# Mutating a minibinder against a diguanylate cyclase

The target is a diguanylate cyclase from Burkholderiaceae, possibly a single domain of it.

Target sequence: MNRAHFFKLADKEVERSKRSGKPLSFVMIDADHFKRVNDTAGHQAGDKVLTQIVLEARRSLRSIDVIARLGGEEFCLMLPATAADGAMLIAERIRATIEALRIETEAGQLAGTVSLGCASLTNEIASVQELLAVADKALYTAKETGRNRVEG

Starting binder sequence: MYSILELKKKLKEFGVALYINKTKYLLEAPSGIFINVNDYIDENYEERFYEFIDAVKFNFGVSEEVVELIAQLYVEVVKKWLASQ

This is the structural model for those sequences.
């Protein structure tokens, strides 16, 4: 996959937010234990789980918000005009919705969770690369402290 | 005029994945950006079409040929939605 277009859009949004003074947040999302889903229920079931995660996340997002896959089970939200507390609220809503989700697959009904890490634009965190690094570190903490949680 | 499944196959040739889950149609661009087609379908689908195409052009970074295939997909999904009302 060529992620160049996503990073181009993200660079523009960071630039726009700096110019306007409006907030901007990123949220990294990772599907908990996704390899186990693929290993036990097959890749078709895993694809349905990932699709359902995206569909449910979209329900908590505005049309201007972007969700992109950055890895096999890793997603990034870019949330224009959203401060840190707003990003945490959106992330928690997504976490809770996915925790309650039951997904019909060829292997039967599956359940799963996600871990999420948030970062927001500040004077110190001022580029796409820095935003993603901070969000990724928060995601790592979420996974290391029990998964199925939001860190930011 | 292609069916939804034919459009799925055609879009895959350009790196655009179409995920079908019951009545939900999710597009993934080569960049990994997702657009849910259903977010642009309601009783104002004629006006929503332009919003959908603008969103695809802005977010997907794909050729005009691919945008045309995605436009055809929208029309077919609207037809299915109308039949279910």
């Amino acid at each position: 996959m060529n992620r160049a277009h996503f990073f181009k859009l993200a660079d523009k949004e960071v630039e726009r937010s700096k110019r306007s003074g409006k907030p901007l947040s990123f949220v990294m999302i990772d599907a908990d234990h996704f390899k186990r889903v693929n290993d036990t229920a097959g890749h078709q079931a895993g694809d349905k789980v990932l699709t359902q995660i995206v569909l449910e996340a979209r329900r908590s997002l505005r049309s201007i918000d972007v969700i992109a896959r950055l890895g096999g089970e890793e997603f990034c939200l870019m949330l224009p005009a959203t401060a840190a507390d707003g990003a945490m609220l959106i992330a928690e809503r997504i976490r809770a919705t996915i925790e309650a989700l039951r997904i019909e697959t060829e292997a039967g009904q599956l359940a799963g969770t996600v871990s999420l890490g948030c970062a927001s634009l500040t004077n110190e965190i001022a580029s796409v690369q820095e935003l993603l690094a901070v969000a990724d570190k928060a995601l790592y903490t979420a996974k290391e402290t029990g998964r199925n949680r939001v860190e930011g | 005029m292609y069916s939804i499944l034919e459009l799925k196959k055609k879009l895959k040739e350009f790196g655009v994945a179409l995920y079908i889950n019951k009545t939900k149609y999710l597009l993934e661009a080569p960049s990994g950006i997702f657009i849910n087609v259903n977010d642009y379908i309601d009783e104002n689908y004629e006006e929503r079409f332009y919003e959908f195409i603008d969103a695809v052009k802005f977010n997907f970074g794909v050729s005009e040929e691919v945008v045309e295939l995605i436009a055809q997909l929208y029309v077919e999904v609207v037809k299915k939605w109308l039949a279910s009302q």

Every structure and binding effect described here is a computational prediction, not a measurement.

## Trial 1: Ala29 to Gly and Phe58 to Trp

With binder Ala29 changed to Gly and Phe58 to Trp, the predicted grip on the target tightens. Position 29 makes no lasting contact either way. Helical position 58 keeps its backbone hydrogen bond to target His5 and its contact with Leu9, and the larger ring also reaches Lys12. Binder Ser31 gains contact with target His5, while binder Asn59 loses its backbone bond to it. The added surface plausibly helps, though neither mutation is tested alone. This variant becomes the current lead, the baseline for comparison.

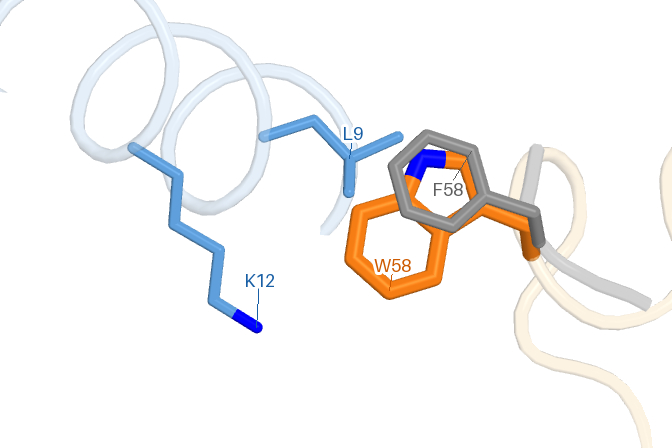
Phe58 to Trp beside Leu9 and Lys12, with the old side chain gray, the new one orange and target residues blue. Throughout, dashed lines are the polar contacts of just the one model drawn; the discussion ignores those that don't recur across predictions.

## Trial 2: Glu28 to Met

The mutation is Glu28 to Met, and predicted affinity is about the same. On the binder's second strand, Glu28 forms a salt bridge with target Arg69. Met lies against that arginine instead, and binder Ser31 picks up target Phe6. Nonpolar contact may compensate for the lost charge pair. The current lead keeps Glu28.

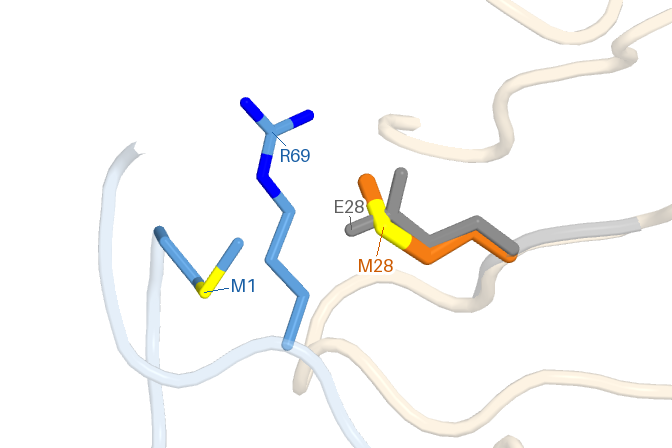
Glu28 to Met, with target Met1 and Arg69.

## Trial 3: Ser31 to Tyr

Ser31 to Tyr greatly weakens predicted binding. Both residues touch target His5 from a binder loop, but with Tyr, binder Tyr19 loses its hydrogen bond to target Arg69, and binder Trp58 leaves target Lys12. A bulky ring here may nudge the binder out of position. Ser31 stays.

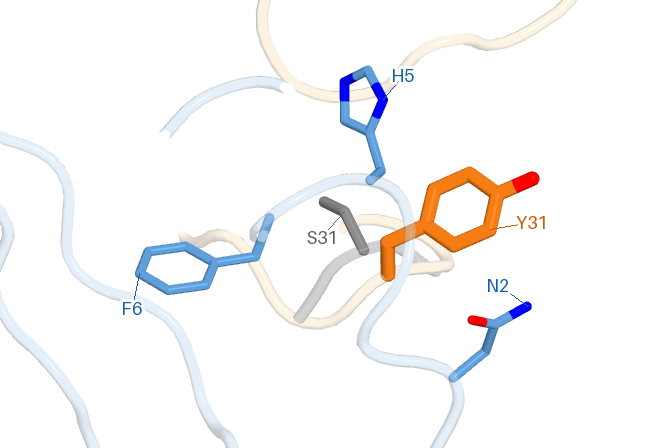
Ser31 to Tyr, with target Asn2, His5 and Phe6.

## Trial 4: Phe34 to Met

The modelled grip of the Phe34 to Met variant loosens sharply. From the binder's third strand, Phe34 nestles among target Val54, Ile67, Ala68, Arg69 and Phe75, while its backbone hydrogen-bonds to that of Ile67. The variant cannot be placed reliably on the target. Met is hydrophobic too, but probably cannot replace a broad, rigid ring. Phe34 is retained.

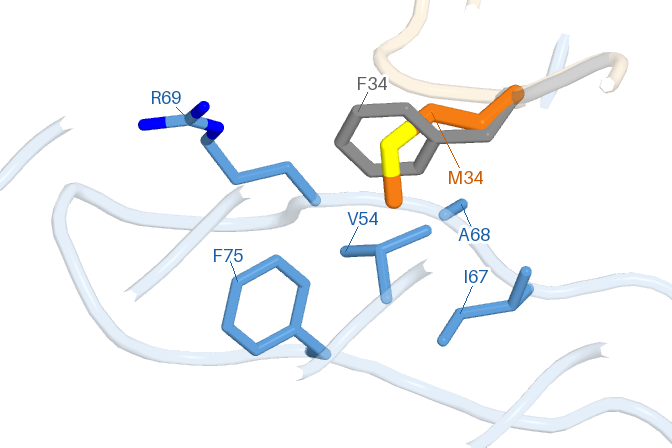
Phe34 to Met, overlaid on the earlier design's pose, with target Val54, Ile67, Ala68, Arg69 and Phe75.

## Trial 5: Glu28 to Arg and Ile33 to Met

This trial pairs Glu28 to Arg with Ile33 to Met, and computed affinity falls steeply. No dependable bound arrangement emerges. Arg would put a positive charge beside target Arg69, while Met replaces a branched strand residue that rests on target Phe6 and Val66. Either could be responsible, and neither is kept.

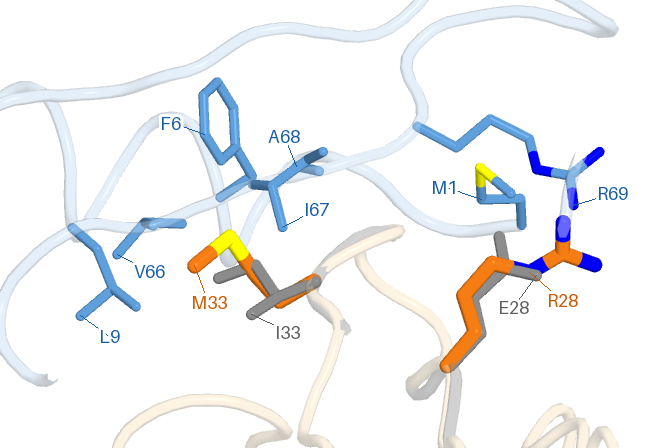
Glu28 to Arg and Ile33 to Met, overlaid on the earlier design's pose, with target Met1, Phe6, Leu9 and Val66 through Arg69.

## Trial 6: Ile33 to Trp

Ile33 to Trp is predicted to weaken binding severely. Ile fits against target Phe6 and Val66, whereas the variant's placement is uncertain. Trp may be too large for that space, and crowding could disturb the backbone bonds that binder Gly32 and Phe34 make to the target on either side. Ile33 remains.

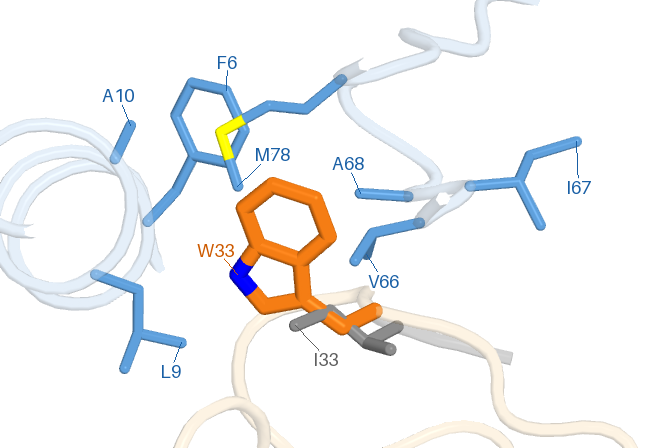
Ile33 to Trp, with target Phe6, Leu9, Ala10, Val66, Ile67, Ala68 and Met78.

## Trial 7: Asn59 to Leu and Phe60 to Gln

With Asn59 changed to Leu and Phe60 to Gln, the predicted grip loosens. Both original helix residues only graze the target. Leu59 gains a backbone hydrogen bond to target His5 and binder Ser31 reaches target Arg3, but binder Trp58 loses target Lys12. The helix may sit differently, though the cause cannot be assigned to one mutation. Both are dropped.

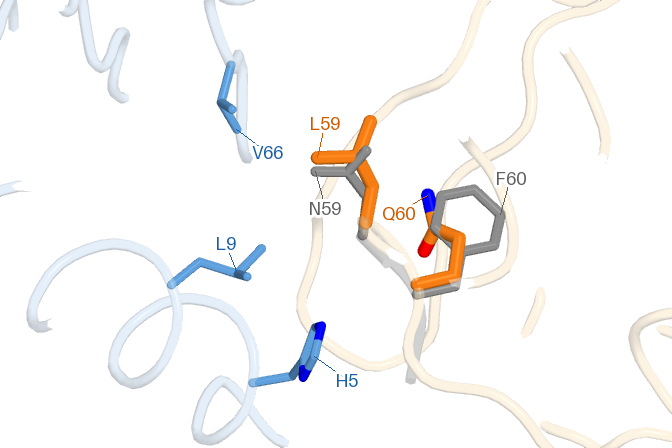
Asn59 to Leu and Phe60 to Gln, with target His5, Leu9 and Val66.

## Trial 8: Pro30 to Phe and Trp58 to Val

Here Pro30 becomes Phe and Trp58 becomes Val, and predicted affinity worsens. Where Pro hardly meets the target, Phe30 lies against target Met1 and Asn2 and pairs backbones with Asn2. Val58 keeps the backbone bond to target His5 but reaches neither Leu9 nor Lys12. That loss may outweigh the loop's gains, although replacing Pro could carry its own cost. The current lead stands.

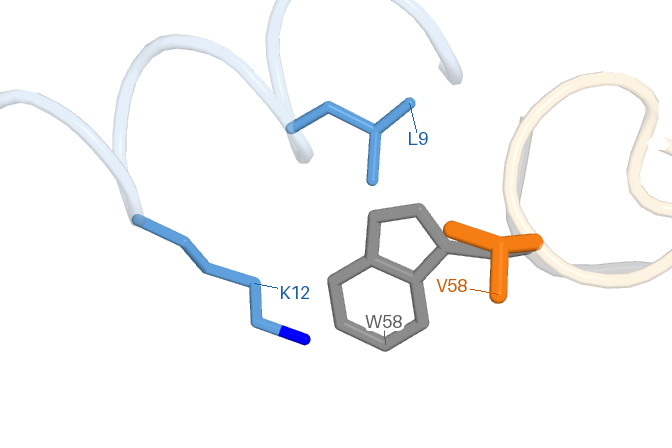
Trp58 to Val, with target Leu9 and Lys12.

## Trial 9: Trp58 to Phe and Phe60 to Val

Trp58 to Phe with Phe60 to Val greatly weakens modelled binding. Phe58 retains target His5 and Leu9 but gives up Lys12, and position 60 only brushes His5 either way. These contacts hardly explain so large a drop. Phe60 might support the binder's own fold, but it is never changed alone. Neither mutation carries forward.

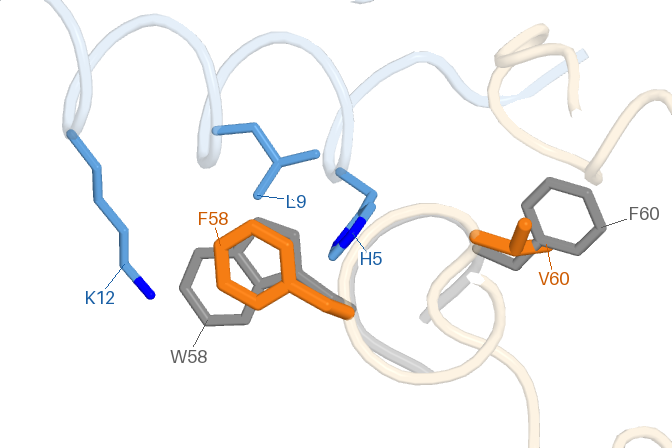
Trp58 to Phe and Phe60 to Val, with target His5, Leu9 and Lys12.

## Trial 10: Ile33 to Met and Phe34 to Glu

The computed grip of the variant with Ile33 to Met and Phe34 to Glu loosens drastically. It has no trustworthy position on the target. Glu would bring a charge into the largely nonpolar site around target Val54 and Phe75, a likely penalty, but Met33 may contribute too. Both are discarded.

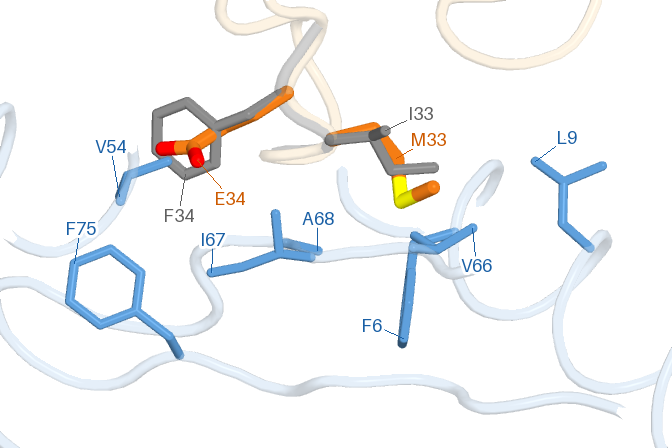
Ile33 to Met and Phe34 to Glu, overlaid on the earlier design's pose, with target Phe6, Leu9, Val54, Val66, Ile67, Ala68 and Phe75.

## Trial 11: Lys24 to Glu

The mutation is Lys24 to Glu, and predicted affinity improves. On the binder's second strand, Lys24 leans on target Leu55, and in the starting design its positive charge sits close to target Arg59. Glu preserves the Leu55 contact and forms a salt bridge with Arg59. Turning possible repulsion into attraction probably explains the gain. Glu24 joins the current lead.

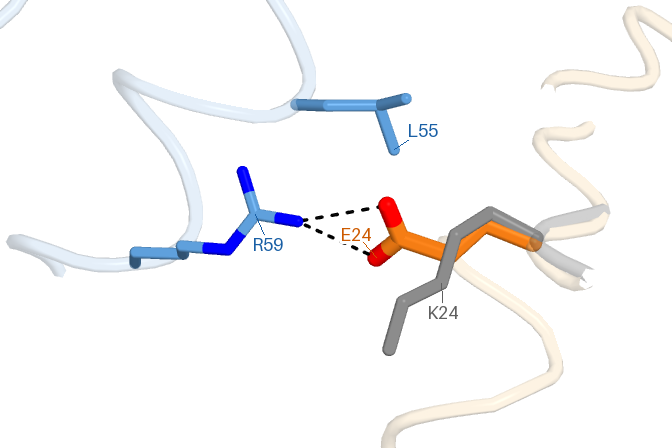
Lys24 to Glu, with target Leu55 and Arg59.

## Trial 12: Ser31 to His and Phe34 to Tyr

Ser31 to His with Phe34 to Tyr weakens predicted binding. His31 still touches target His5, and now also meets Asn2 and hydrogen-bonds to its backbone. Tyr34 keeps all of Phe's contacts, while binder Tyr19 loses its bond to target Arg69. A poorly accommodated hydroxyl at 34 or extra bulk at 31 could be the cost, but the contacts do not settle it. Neither is adopted.

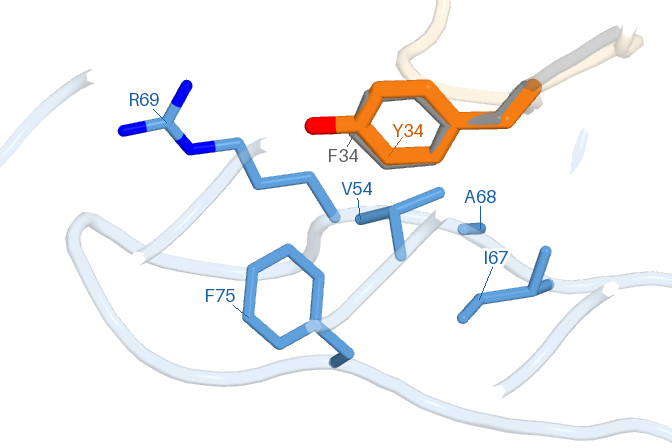
Phe34 to Tyr, with target Val54, Ile67, Ala68, Arg69 and Phe75.

## Trial 13: Leu26 to Ser

The predicted grip of the Leu26 to Ser variant loosens greatly. From the second strand, Leu26 covers Val54 and Leu55 on a target helix. Small, polar Ser loses Val54 and scarcely reaches Leu55. Covering this hydrophobic patch appears to be a major source of binding, and Leu26 stays.

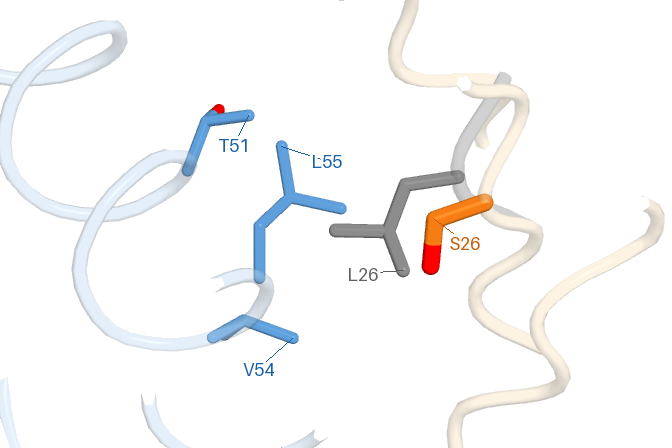
Leu26 to Ser, with target Thr51, Val54 and Leu55.

## Trial 14: Tyr19 to Leu

Next comes Tyr19 to Leu, with modelled affinity roughly maintained. On the binder's first strand, Tyr19 rests against target Thr51 and hydrogen-bonds to Arg69. Leu lacks that bond and only skims Thr51, so these interactions seem to add little overall. The current lead is unchanged.

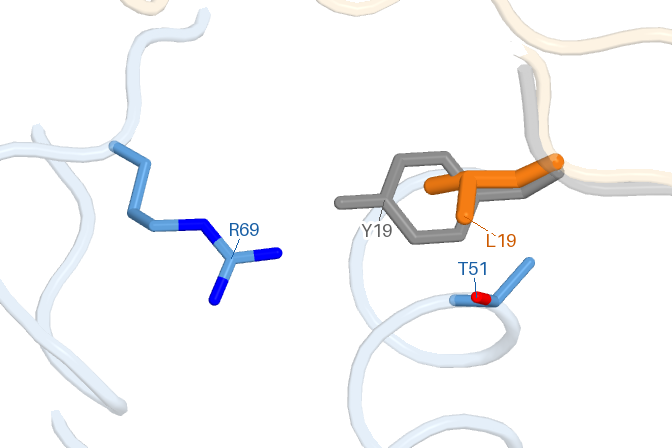
Tyr19 to Leu, with target Thr51 and Arg69.

## Trial 15: Phe34 to Ile

Phe34 to Ile sharply weakens computed binding. Ile keeps the backbone bond to target Ile67 and still meets Val54 and Phe75, but loses the close fit against Ile67, Ala68 and Arg69. Binder Asn21 also loses its hydrogen bond to target Gln52. As with Met, hydrophobicity seems insufficient without the ring's shape. Phe34 is kept.

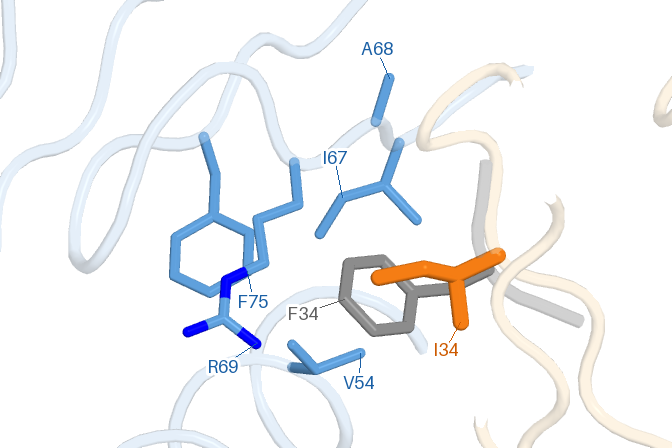
Phe34 to Ile, with target Val54, Ile67, Ala68, Arg69 and Phe75.

## Trial 16: Tyr19 to His

With Tyr19 changed to His, the predicted grip tightens. His gives up the bond to target Arg69 but, unlike Leu, stays snug against Thr51. Binder Ser31 also gains contact with target Arg3 and Phe6. The smaller ring may let the binder settle more closely. Since neither His nor Leu needs the Arg69 bond, its loss is unlikely to explain trials 3 and 12. His19 enters the current lead.

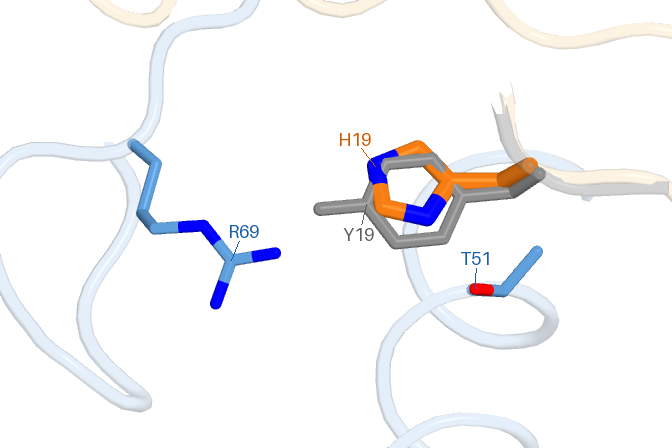
Tyr19 to His, with target Thr51 and Arg69.

## Trial 17: Asn59 to Asp

The mutation is Asn59 to Asp, and predicted affinity declines. Binder Asn59 lightly touches target His5, Leu9 and Val66, while Asp makes a backbone hydrogen bond to His5. As in trial 7, gaining this bond accompanies a poorer result. The contacts do not explain the decline, though an unpartnered charge near nonpolar residues may be costly. Asn59 remains.

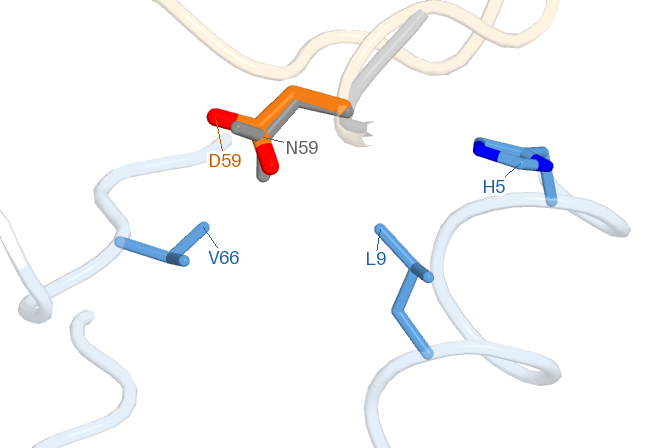
Asn59 to Asp, with target His5, Leu9 and Val66.

## Trial 18: Glu28 to Phe

Glu28 to Phe is predicted to weaken binding greatly. Glu pairs with target Arg69, whereas the Phe variant cannot be positioned with confidence. Because Met is tolerated here, the missing salt bridge is probably not the whole cause. A rigid ring may fail to fit where a flexible chain can. Glu28 is retained.

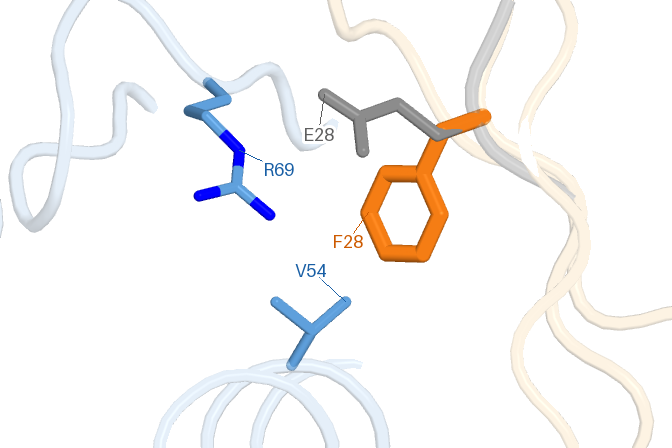
Glu28 to Phe, overlaid on the earlier design's pose, with target Val54 and Arg69.

## The final design

The best design overall comes from trial 16 and carries Tyr19 to His, Lys24 to Glu, Ala29 to Gly and Phe58 to Trp. It is predicted to bind far better than the starting design, with a confidently modelled interface.

Final binder sequence: MYSILELKKKLKEFGVALHINKTEYLLEGPSGIFINVNDYIDENYEERFYEFIDAVKWNFGVSEEVVELIAQLYVEVVKKWLASQ

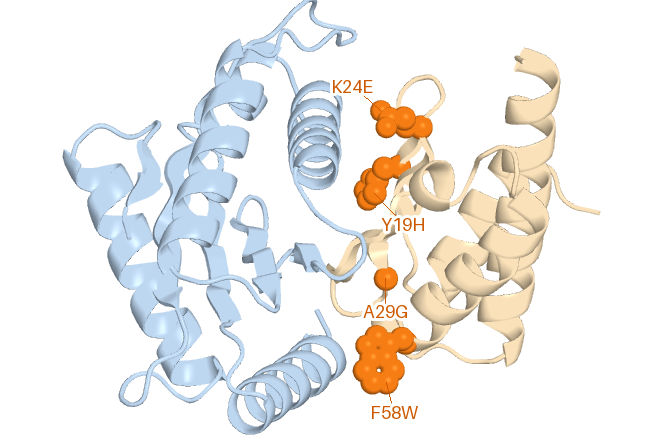
The final complex, with the target pale blue, the binder pale orange and side chains that differ from the start as orange spheres.

## What this target wants from a binder

The predictions favor a closely fitted hydrophobic center. Binder Gly32 and Phe34 pair backbones with target Arg69 and Ile67, while Phe34 fills the site by target Val54 and Phe75. Binder Ile33 covers target Phe6 and Val66, and binder Leu26 covers target Val54 and Leu55.

Around that center, they favor acidic side chains facing the target's arginines: Glu24 for Arg59, and Glu28 for Arg69, where flexible Met also serves. Binder Asp39 pairs with target Arg58, and binder Asn21 bonds to target Gln52, though neither is varied. A compact His at binder position 19 suits target Thr51, and small Ser31 sits beside target His5. Trp58 usefully appears to span target Leu9 and Lys12, although that evidence comes only from paired mutations.

The predictions argue against Met or Ile at binder position 34, a small polar residue at 26, bulky aromatics at 28, 31 or 33, a positive charge at 24 and Asp at 59. Throughout, they favor preserving the central fit over collecting extra hydrogen bonds at the edges.